# Reading a nanobody interface on Mini-ribonuclease 3

The target is Mini-ribonuclease 3 from Bacillota, an enzyme that helps mature ribosomal RNA; the chain shown may be one domain of it.

Target sequence: MNESGNVLAFIGDAVLSLQVREYLVSKGVSQLSRLQQQSTRFVSASAQAEFMVSLIESDLLNETEVNVYKRGRNAKSKSVAKNADVITYRIATGFEALWGYLYLEGHHKRLDQLWSEFIKKVESQ

The binder is a nanobody, a single antibody domain that meets its target mainly through three loops, CDR1 to CDR3. Residues are numbered sequentially along each chain, not by an antibody scheme.

Starting design: QVQLQESGGGLVQAGGSLRLSCTASGRTISSLMIGWFRQAPGKEREFVATVVVLLDVEDYADSVKGRFTISRDNAKNTVYLQMNSLKPEDTAVYYCAAQSIRRPLSRDNFVYWGQGTQVTVSS

Folding the sequences together gives this model.
């Protein structure tokens, strides 16, 4: 995959958001305001960064996946808000790039595996 | 429980260089986000630079980008701040700070602090 880290993260953001929305609906959350509220706990930059810490700490990613994370982490951005935590944003962008990579390359079984770990972590708090 | 010890401060002429050290004990630096802050007399403490060692990610204040560089030595459990092209306005007490990577990563979450080391840049 030769896409830039920003393009991969652009796709990964959408993929993750869809997975989270489907998950919440499948759990019986039907009110739109509650769907929006609960989805933030999964798709926030902080949640994404915390999961990346756990993935790297547990050595769950192969070399290719780590390199894709680094491509997203190192991607230039012109729209970072001054009050945003740049470290968290960069880590989250790396996570989204990994997600986008797995989706675009058709690694759906791997994506499902990591999705299961993600949900497990977020719900265990 | 994390203890931080800074060293390497001193007096240097404008245009010169210094390297500060921050040695951690109690936890490995790979489990920490380590930051550098500074405070000039009569001023508020300001962010200088930070690193999350495990994820190899760094950030720098605009005022020091291109002049200051973080490096590390995991065997010595130490993070360094290389300060080049120093200016009189860099004069301050420099503090090393840390937070666990198991907490939300934020400039506002640094809870472990060193005693500080004085850096004075003369013109």
């Amino acid at each position: 995959m030769n896409e830039s880290g920003n393009v991969l993260a652009f796709i990964g953001d959408a993929v993750l958001s869809l997975q989270v929305r489907e998950y919440l609906v499948s759990k019986g959350v039907s009110q739109l305001s509650r769907l929006q509220q609960q989805s933030t706990r999964f798709v926030s930059a902080s949640a994404q960064a915390e999961f990346m810490v756990s993935l790297i700490e547990s050595d769950l990613l192969n070399e290719t996946e780590v390199n894709v994370y680094k491509r997203g982490r190192n991607a230039k951005s012109k729209s970072v808000a001054k009050n945003a935590d740049v470290i968290t944003y960069r880590i989250a962008t790396g996570f989204e790039a990994l997600w986008g990579y797995l989706y675009l390359e058709g690694h759906h079984k791997r994506l499902d595996q990591l999705w299961s770990e993600f949900i497990k972590k977020v719900e265990s708090q | 429980q994390v203890q931080l010890q800074e060293s390497g401060g001193g007096l240097v002429q404008a245009g010169g260089s210094l390297r500060l050290s921050c040695t951690a004990s109690g936890r490995t630096i790979s489990s920490l986000m380590i930051g550098w802050f500074r405070q000039a007399p009569g001023k508020e403490r300001e962010f200088v630079a930070t690193v999350v060692v495990l994820l190899d990610v760094e950030d720098y204040a605009d005022s020091v980008k291109g002049r200051f560089t973080i490096s590390r030595d995991n065997a010595k459990n130490t993070v360094y701040l290389q300060m080049n092209s120093l200016k009189p306005e860099d004069t301050a007490v420099y503090y090393c700070a840390a937070q666990s990577i198991r907490r939300p990563l934020s400039r506002d979450n640094f809870v472990y602090w060193g005693q500080g080391t004085q850096v004075t840049v003369s013109s």

Structures and outcomes alike are computed, not measured, so real binding could differ from what is described here.

In the starting model, CDR2 lies across a helical surface of the target. Binder L55 sits among target M52, V53, Y69 and I91, while L54 covers I56 and E57. V57 rests against R73, I87, R90 and I91; T50 and D59 reach I87, D59 also touching V86. The backbones of binder L55 and D56 hydrogen-bond to target R73, and that of E58 to R90. From CDR1, M33 touches I87. CDR3 adds I101 against V53, a salt bridge from R102 to E57, and a backbone hydrogen bond from L105 to T88.

## Step 1: D56E/R103G

Problem: In CDR2, D56 bonds to target R73 through its backbone. In CDR3, R103 has no steady target contact. What happens if D56 gains a slightly longer acidic side chain while R103 loses its side chain altogether?

Solution: D56E/R103G comes out ahead in the prediction and becomes the best design so far. Yet E56 now only grazes R73, without the backbone bond, and G103 lies just within reach of target E50. These contacts do not explain the gain, and the two substitutions cannot be separated.

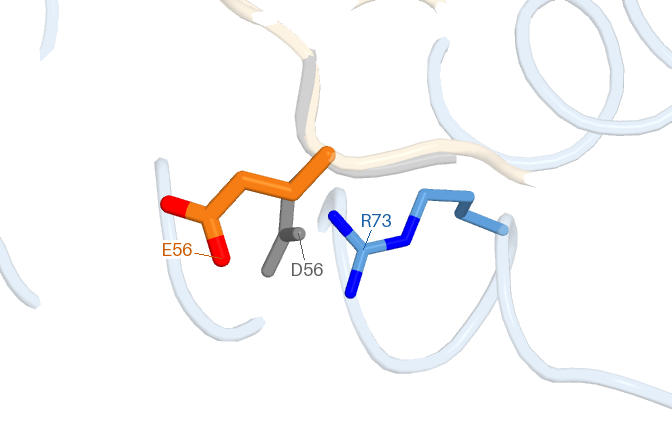
Close-up of D56E beside target R73, with the old side chain gray, the new one orange and the target's residues blue. Only one of the repeated predictions is pictured each time, with dashes for its possible hydrogen bonds; the description keeps to bonds found in a majority of the models.

## Step 2: L55A/E58T

Problem: L55 fills a greasy patch formed by target V53, I56, Y69 and I91, and its backbone bonds to R73. E58 bonds to R90 through its backbone. Can both side chains be trimmed, to alanine and threonine?

Solution: This pair scores below the best design so far, which stays in place. A55 keeps the R73 backbone bond and adds one to Y69, but of the hydrophobic contacts only I91 remains. T58 still bonds to R90. The likely reason is that alanine is too small to fill the patch, though E58T may contribute.

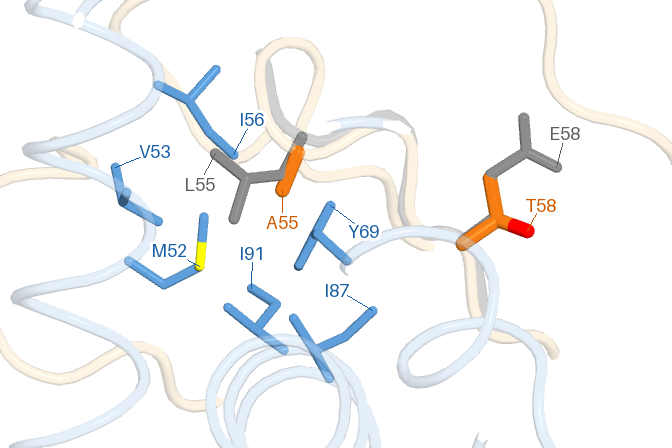
Close-up of L55A and E58T, with target M52, V53, I56, Y69, I87 and I91.

## Step 3: V52I/R107T

Problem: V52, in CDR2, makes only slight contact with target I87, and R107, in CDR3, has no steady partner. Does a larger aliphatic residue at 52, with a small polar one at 107, tighten the fit?

Solution: Predicted binding is reduced, and the best design so far is retained. Locally the new contacts look good: I52 rests on I87, T107 forms a backbone bond to D85, and E56 gains a salt bridge with K70 and a backbone bond to R73. But T50 and D59 lose I87, and L55 loses Y69. Perhaps the bulkier I52 displaces its neighbors around I87.

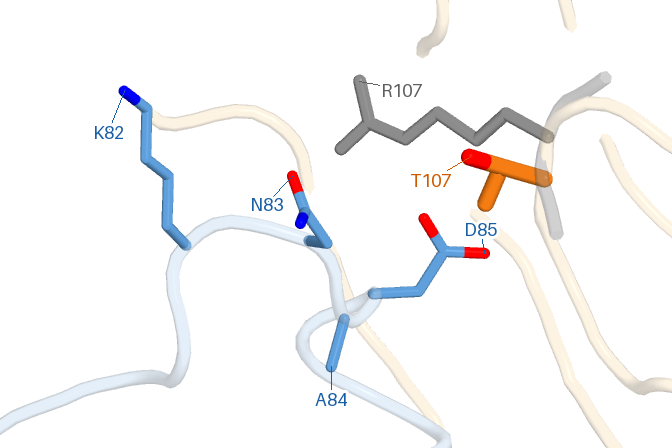
Close-up of R107T, with target K82, N83, A84 and D85.

## Step 4: T50W/L55Q

Problem: T50 touches target I87, and L55 occupies the patch of V53, I56, Y69 and I91. What if T50 becomes a large aromatic and L55 a polar amide?

Solution: The pair falls far behind in the prediction and is not carried forward. The model offers no pose reliable enough to read contacts from. A polar glutamine is probably a poor match for a hydrophobic patch, but the bulk of W50 could be equally to blame.

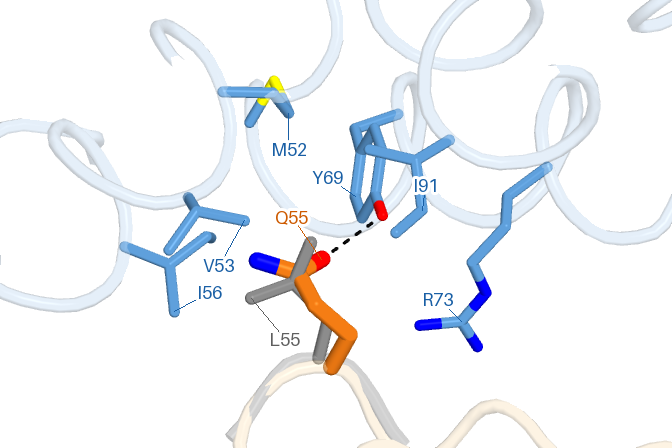
Close-up of L55Q, with target M52, V53, I56, Y69, R73 and I91.

## Step 5: D59M/S106L

Problem: D59, at the end of the CDR2 contact stretch, touches target V86 and I87. S106, in CDR3, has no steady contact. Do two larger hydrophobic side chains add useful surface?

Solution: D59M/S106L underperforms in silico, so the best design so far stands. M59 still covers V86 and I87, and L106 comes near A84 and D85 without settling on them. The contacts are kept or slightly extended, so they do not account for the drop.

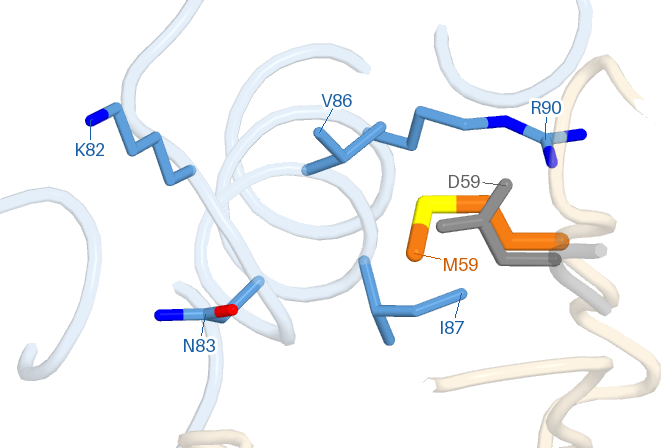
Close-up of D59M, with target K82, N83, V86, I87 and R90.

## Step 6: L55I/E58K

Problem: L55 reaches V53, I56, Y69 and I91, and E58 holds target R90 through its backbone. Is isoleucine, equally greasy but differently branched, an adequate stand-in for leucine when E58 also switches from negative to positive?

Solution: No: predicted binding is much reduced, and the substitutions are dropped. I55 retains I56, I91 and the backbone bond to R73 but loses V53 and Y69. K58 keeps its backbone bond to R90. The new positive charge so close to an arginine may be unfavorable, but the lost contacts at 55 are an equally open explanation.

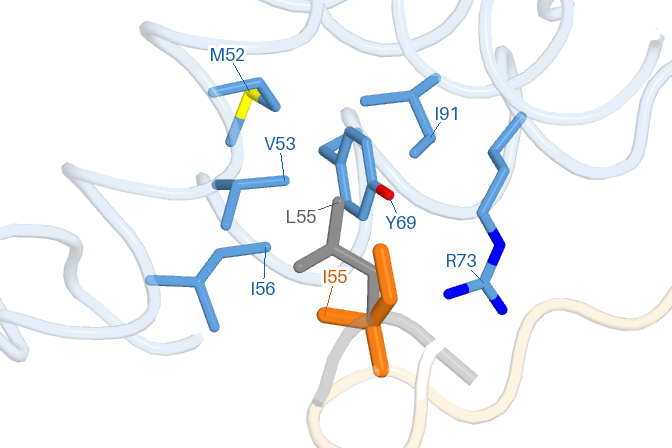
Close-up of L55I, with target M52, V53, I56, Y69, R73 and I91.

## Step 7: E58I/R107M

Problem: E58 uses its backbone to bond with target R90, and R107 is without a steady partner. How does the interface respond when both charged side chains become hydrophobic?

Solution: The variant scores below the best design so far, which remains the reference. I58 keeps the R90 bond, M107 settles against A84, and E56 gains a backbone bond to R73. On contacts alone this looks like an improvement, so the contacts leave the result unexplained.

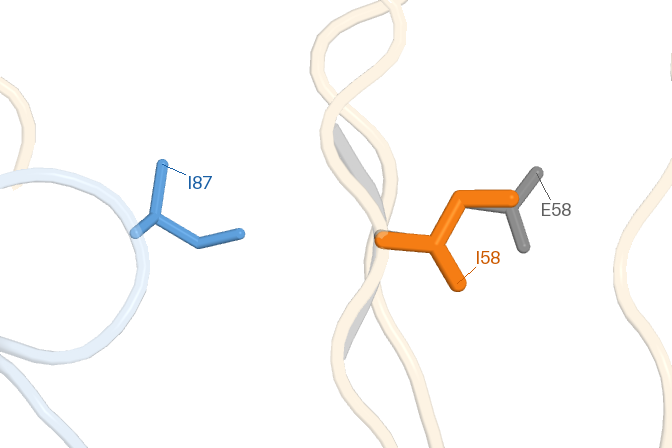
Close-up of E58I, with target I87.

## Step 8: D59G/S106Y

Problem: D59 covers target V86 and I87; S106 touches nothing steadily. What if the side chain at 59 is removed and a large aromatic is placed at 106?

Solution: This combination is far behind in the prediction and is set aside. G59 merely skims V86 and I87, and Y106 makes only glancing contact with S46 and D85. Glycine has no side chain with which to cover the two target residues, a probable part of the loss, although Y106 is not excluded.

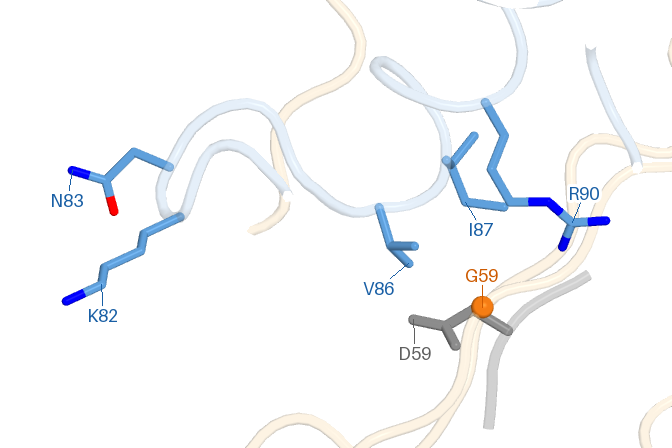
Close-up of D59G, with target K82, N83, V86, I87 and R90.

## Step 9: V57K/S106M

Problem: V57 lies against target R73 and I87, while S106 has no steady contact. Can position 57 take a long, positively charged side chain if 106 becomes methionine?

Solution: Predicted binding is strongly reduced, and the best design so far is unchanged. No trustworthy pose emerges, so the new contacts are unknown. Lysine would bring a positive charge towards R73 and R90, and repulsion is a plausible cause; S106M remains a possible contributor.

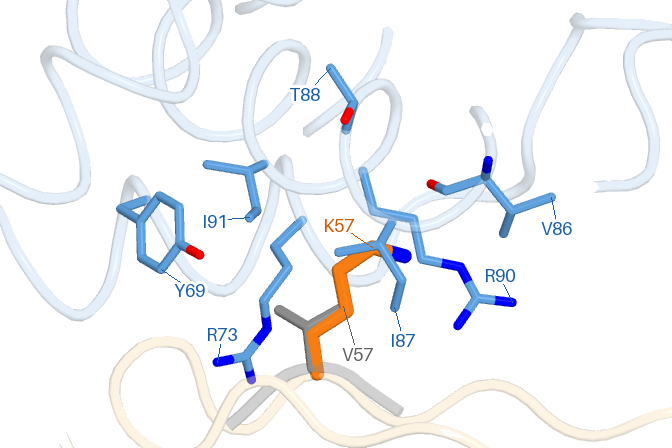
Close-up of V57K, laid onto the earlier design's pose, with target Y69, R73, V86, I87, T88, R90 and I91.

## Step 10: L54T/I101V

Problem: L54 covers target I56 and E57, and I101, in CDR3, rests on V53. Do smaller side chains, one of them polar, still suffice?

Solution: L54T/I101V underperforms by a wide margin in silico and is not kept. V101 holds on to V53, but T54 only brushes I56. Gains elsewhere do not rescue the design: L55 reaches M52 and adds a backbone bond to Y69, and E56 forms a salt bridge with K70. The smaller, more polar threonine probably covers the I56 area poorly, though I101V was tested alongside it.

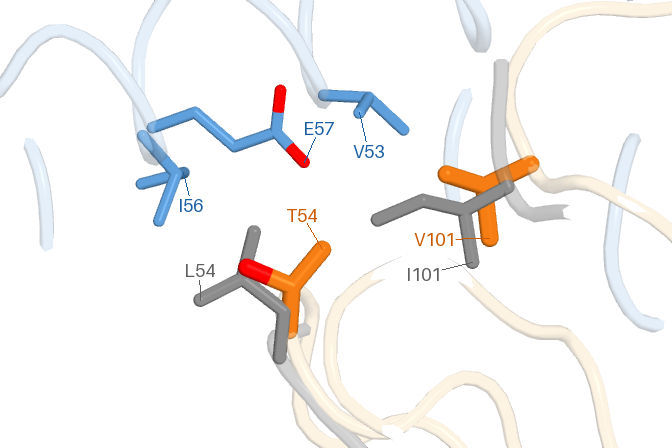
Close-up of L54T and I101V, with target V53, I56 and E57.

## Step 11: V52I/L55N

Problem: V52 is only marginally in contact with I87, whereas L55 is surrounded by V53, I56, Y69 and I91. What does extra bulk at 52 do when paired with a small polar amide at 55?

Solution: The pair lands far below the best design so far, which is kept. The model again yields no dependable pose. Asparagine's polarity is likely to suit the greasy patch badly, but V52I may share the blame.

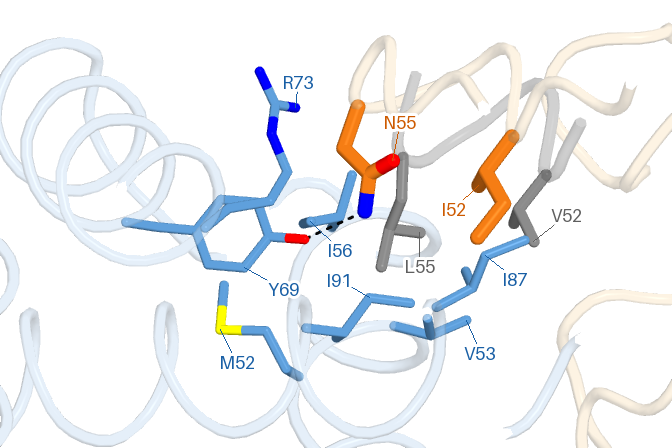
Close-up of L55N and V52I, with target M52, V53, I56, Y69, R73, I87 and I91.

## Step 12: L55M/V111D

Problem: L55 still touches V53, I56, Y69 and I91, with its backbone bonded to R73. V111, late in CDR3, has no steady target contact. Is methionine a better occupant of the patch, with aspartate at 111?

Solution: L55M/V111D outperforms its parent in silico and becomes the best design so far. M55 keeps every contact of L55, including the backbone bond, and adds M52. V57 loses R73, and D111 still touches nothing steadily. Methionine's long, hydrophobic side chain plausibly suits the patch, but V111D cannot be ruled out as a contributor.

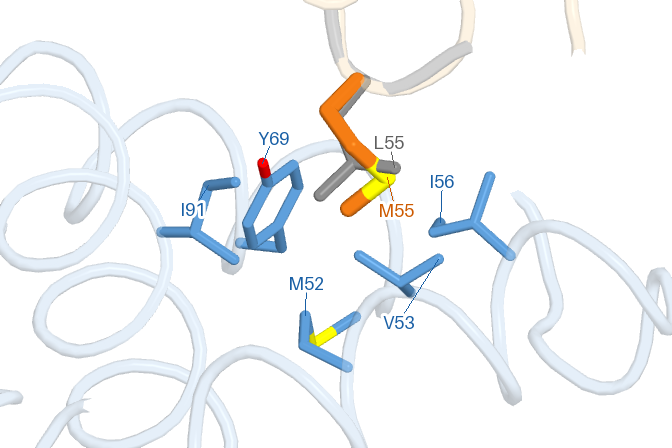
Close-up of L55M, with target M52, V53, I56, Y69 and I91.

## Step 13: L54I/R102I

Problem: L54 covers I56 and E57, and R102 pairs with E57 in a salt bridge. Can isoleucine serve at both positions?

Solution: Predicted binding drops sharply, and neither substitution is carried forward. There is no pose firm enough to interpret. R102I removes the positive charge that faced E57, a likely cost; how much L54I adds to it is unknown.

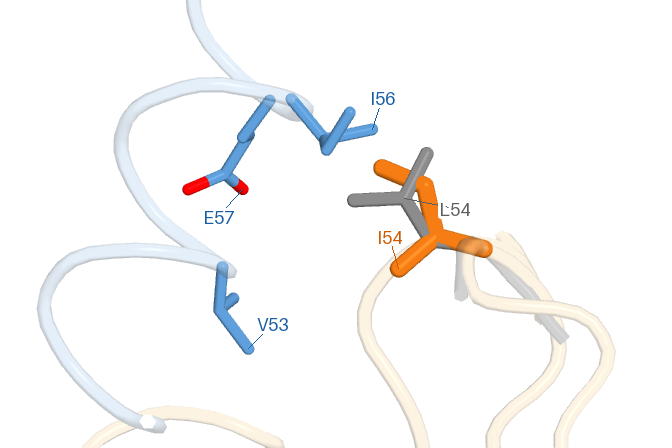
Close-up of L54I, laid onto the earlier design's pose, with target V53, I56 and E57.

## Step 14: V53L/Q99K

Problem: Neither V53, in CDR2, nor Q99, at the start of CDR3, has a steady target contact. Can a larger aliphatic and a new positive charge matter away from the direct interface?

Solution: V53L/Q99K comes out ahead in the prediction and is now the best design so far. Neither new residue touches the target steadily, but others shift: E56 forms a salt bridge with R73, V57 regains R73, and L105 moves onto I87. The backbone bonds from E58 to R90 and from L105 to T88 disappear. The effect may be indirect, through loop placement, and cannot be assigned to either substitution.

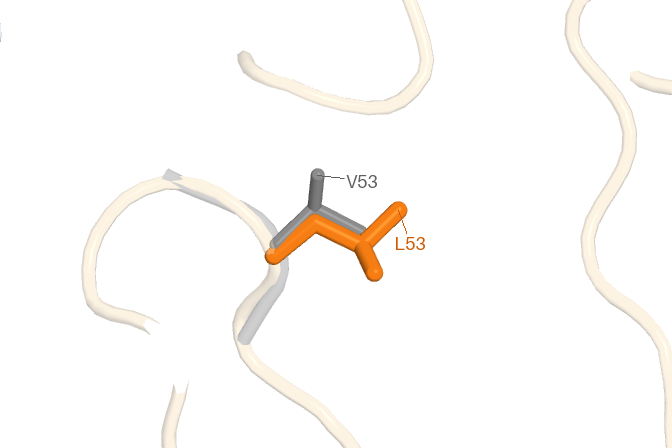
Close-up of V53L, where no target residue is close enough to be drawn.

## Step 15: D59E/G103S

Problem: D59 touches V86 and I87, and G103 comes close to target E50. Is a longer acid at 59 tolerated, with a small polar side chain at 103?

Solution: This variant falls behind in the prediction, leaving the best design so far in place. E59 retains V86 and I87, and E58 recovers its backbone bond to R90, while S103 loses the slight contact with E50. That small loss hardly explains the result, so the cause stays open.

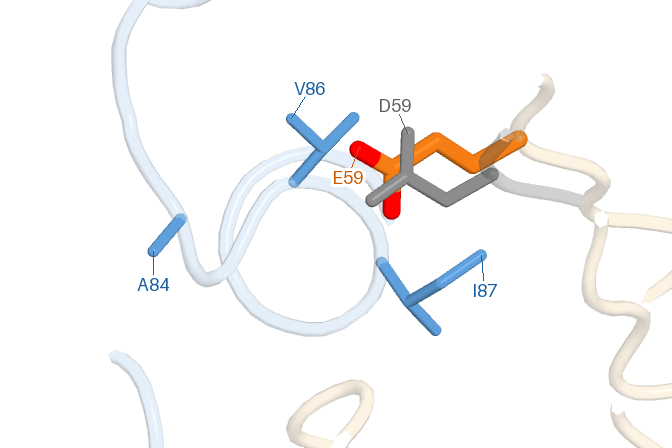
Close-up of D59E, with target A84, V86 and I87.

## Step 16: T50V/G103Y

Problem: T50 rests on I87, and G103 is near E50. What follows if T50 becomes valine, similar in size but nonpolar, and G103 a bulky aromatic?

Solution: T50V/G103Y scores below the best design so far and is not adopted. V50 keeps I87, but D59 loses it, and Y103 finds no steady contact. The weaker hold on I87 may matter; which substitution causes it is unclear.

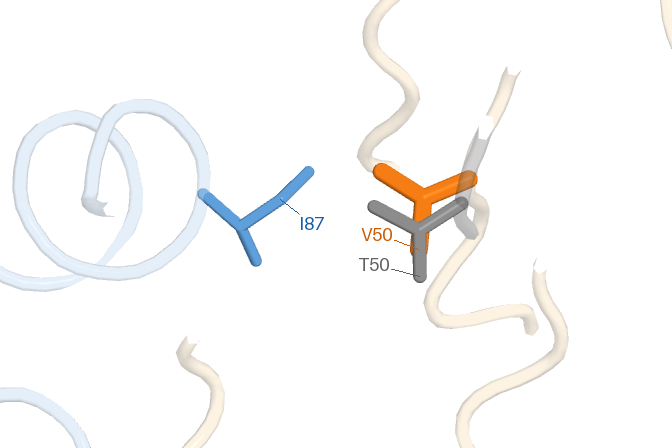
Close-up of T50V, with target I87.

## The final design

The overall best is the design reached in step 14, carrying D56E, R103G, L55M, V111D, V53L and Q99K. It is predicted to be far better than the starting design, with a confidently modelled interface.

Final design: QVQLQESGGGLVQAGGSLRLSCTASGRTISSLMIGWFRQAPGKEREFVATVVLLMEVEDYADSVKGRFTISRDNAKNTVYLQMNSLKPEDTAVYYCAAKSIRGPLSRDNFDYWGQGTQVTVSS

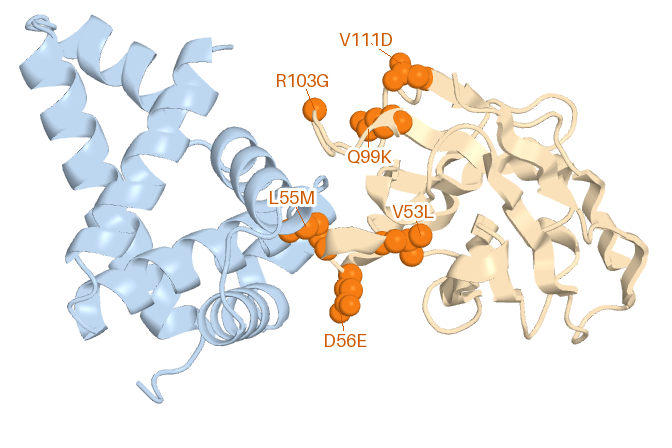
The whole final complex, with the target pale blue, the binder pale orange and the side chains that differ from the start shown as orange spheres.

## What this target wants from a binder

The predictions favor a CDR2 that lays hydrophobic side chains across the target's helices. Position 55 is the clearest case: it faces M52, V53, I56, Y69 and I91, and wants a long, flexible, nonpolar chain. Methionine is in the winning design, leucine served before it, and alanine, isoleucine, glutamine and asparagine all appear in weaker variants. Position 54 favors leucine over I56 and E57; threonine and isoleucine both accompany large predicted losses, though each had a partner.

Charge deserves equal care. Target R73 and R90 favor keeping valine at 57 over lysine, and an acid at 56 can pair with R73. Target E57 favors arginine at 102. At 59, aspartate is preferred to methionine, glycine and even glutamate, for reasons the contacts do not fully show. Threonine at 50, against I87, is likewise best left alone.

In CDR3, isoleucine at 101 covers V53 and leucine at 105 reaches I87. Enlarging 103, 106 or 107 brings no predicted benefit in any pairing tried, and more contacts do not guarantee a better score. Since every step changes two residues, these preferences are working hypotheses, best tested one substitution at a time.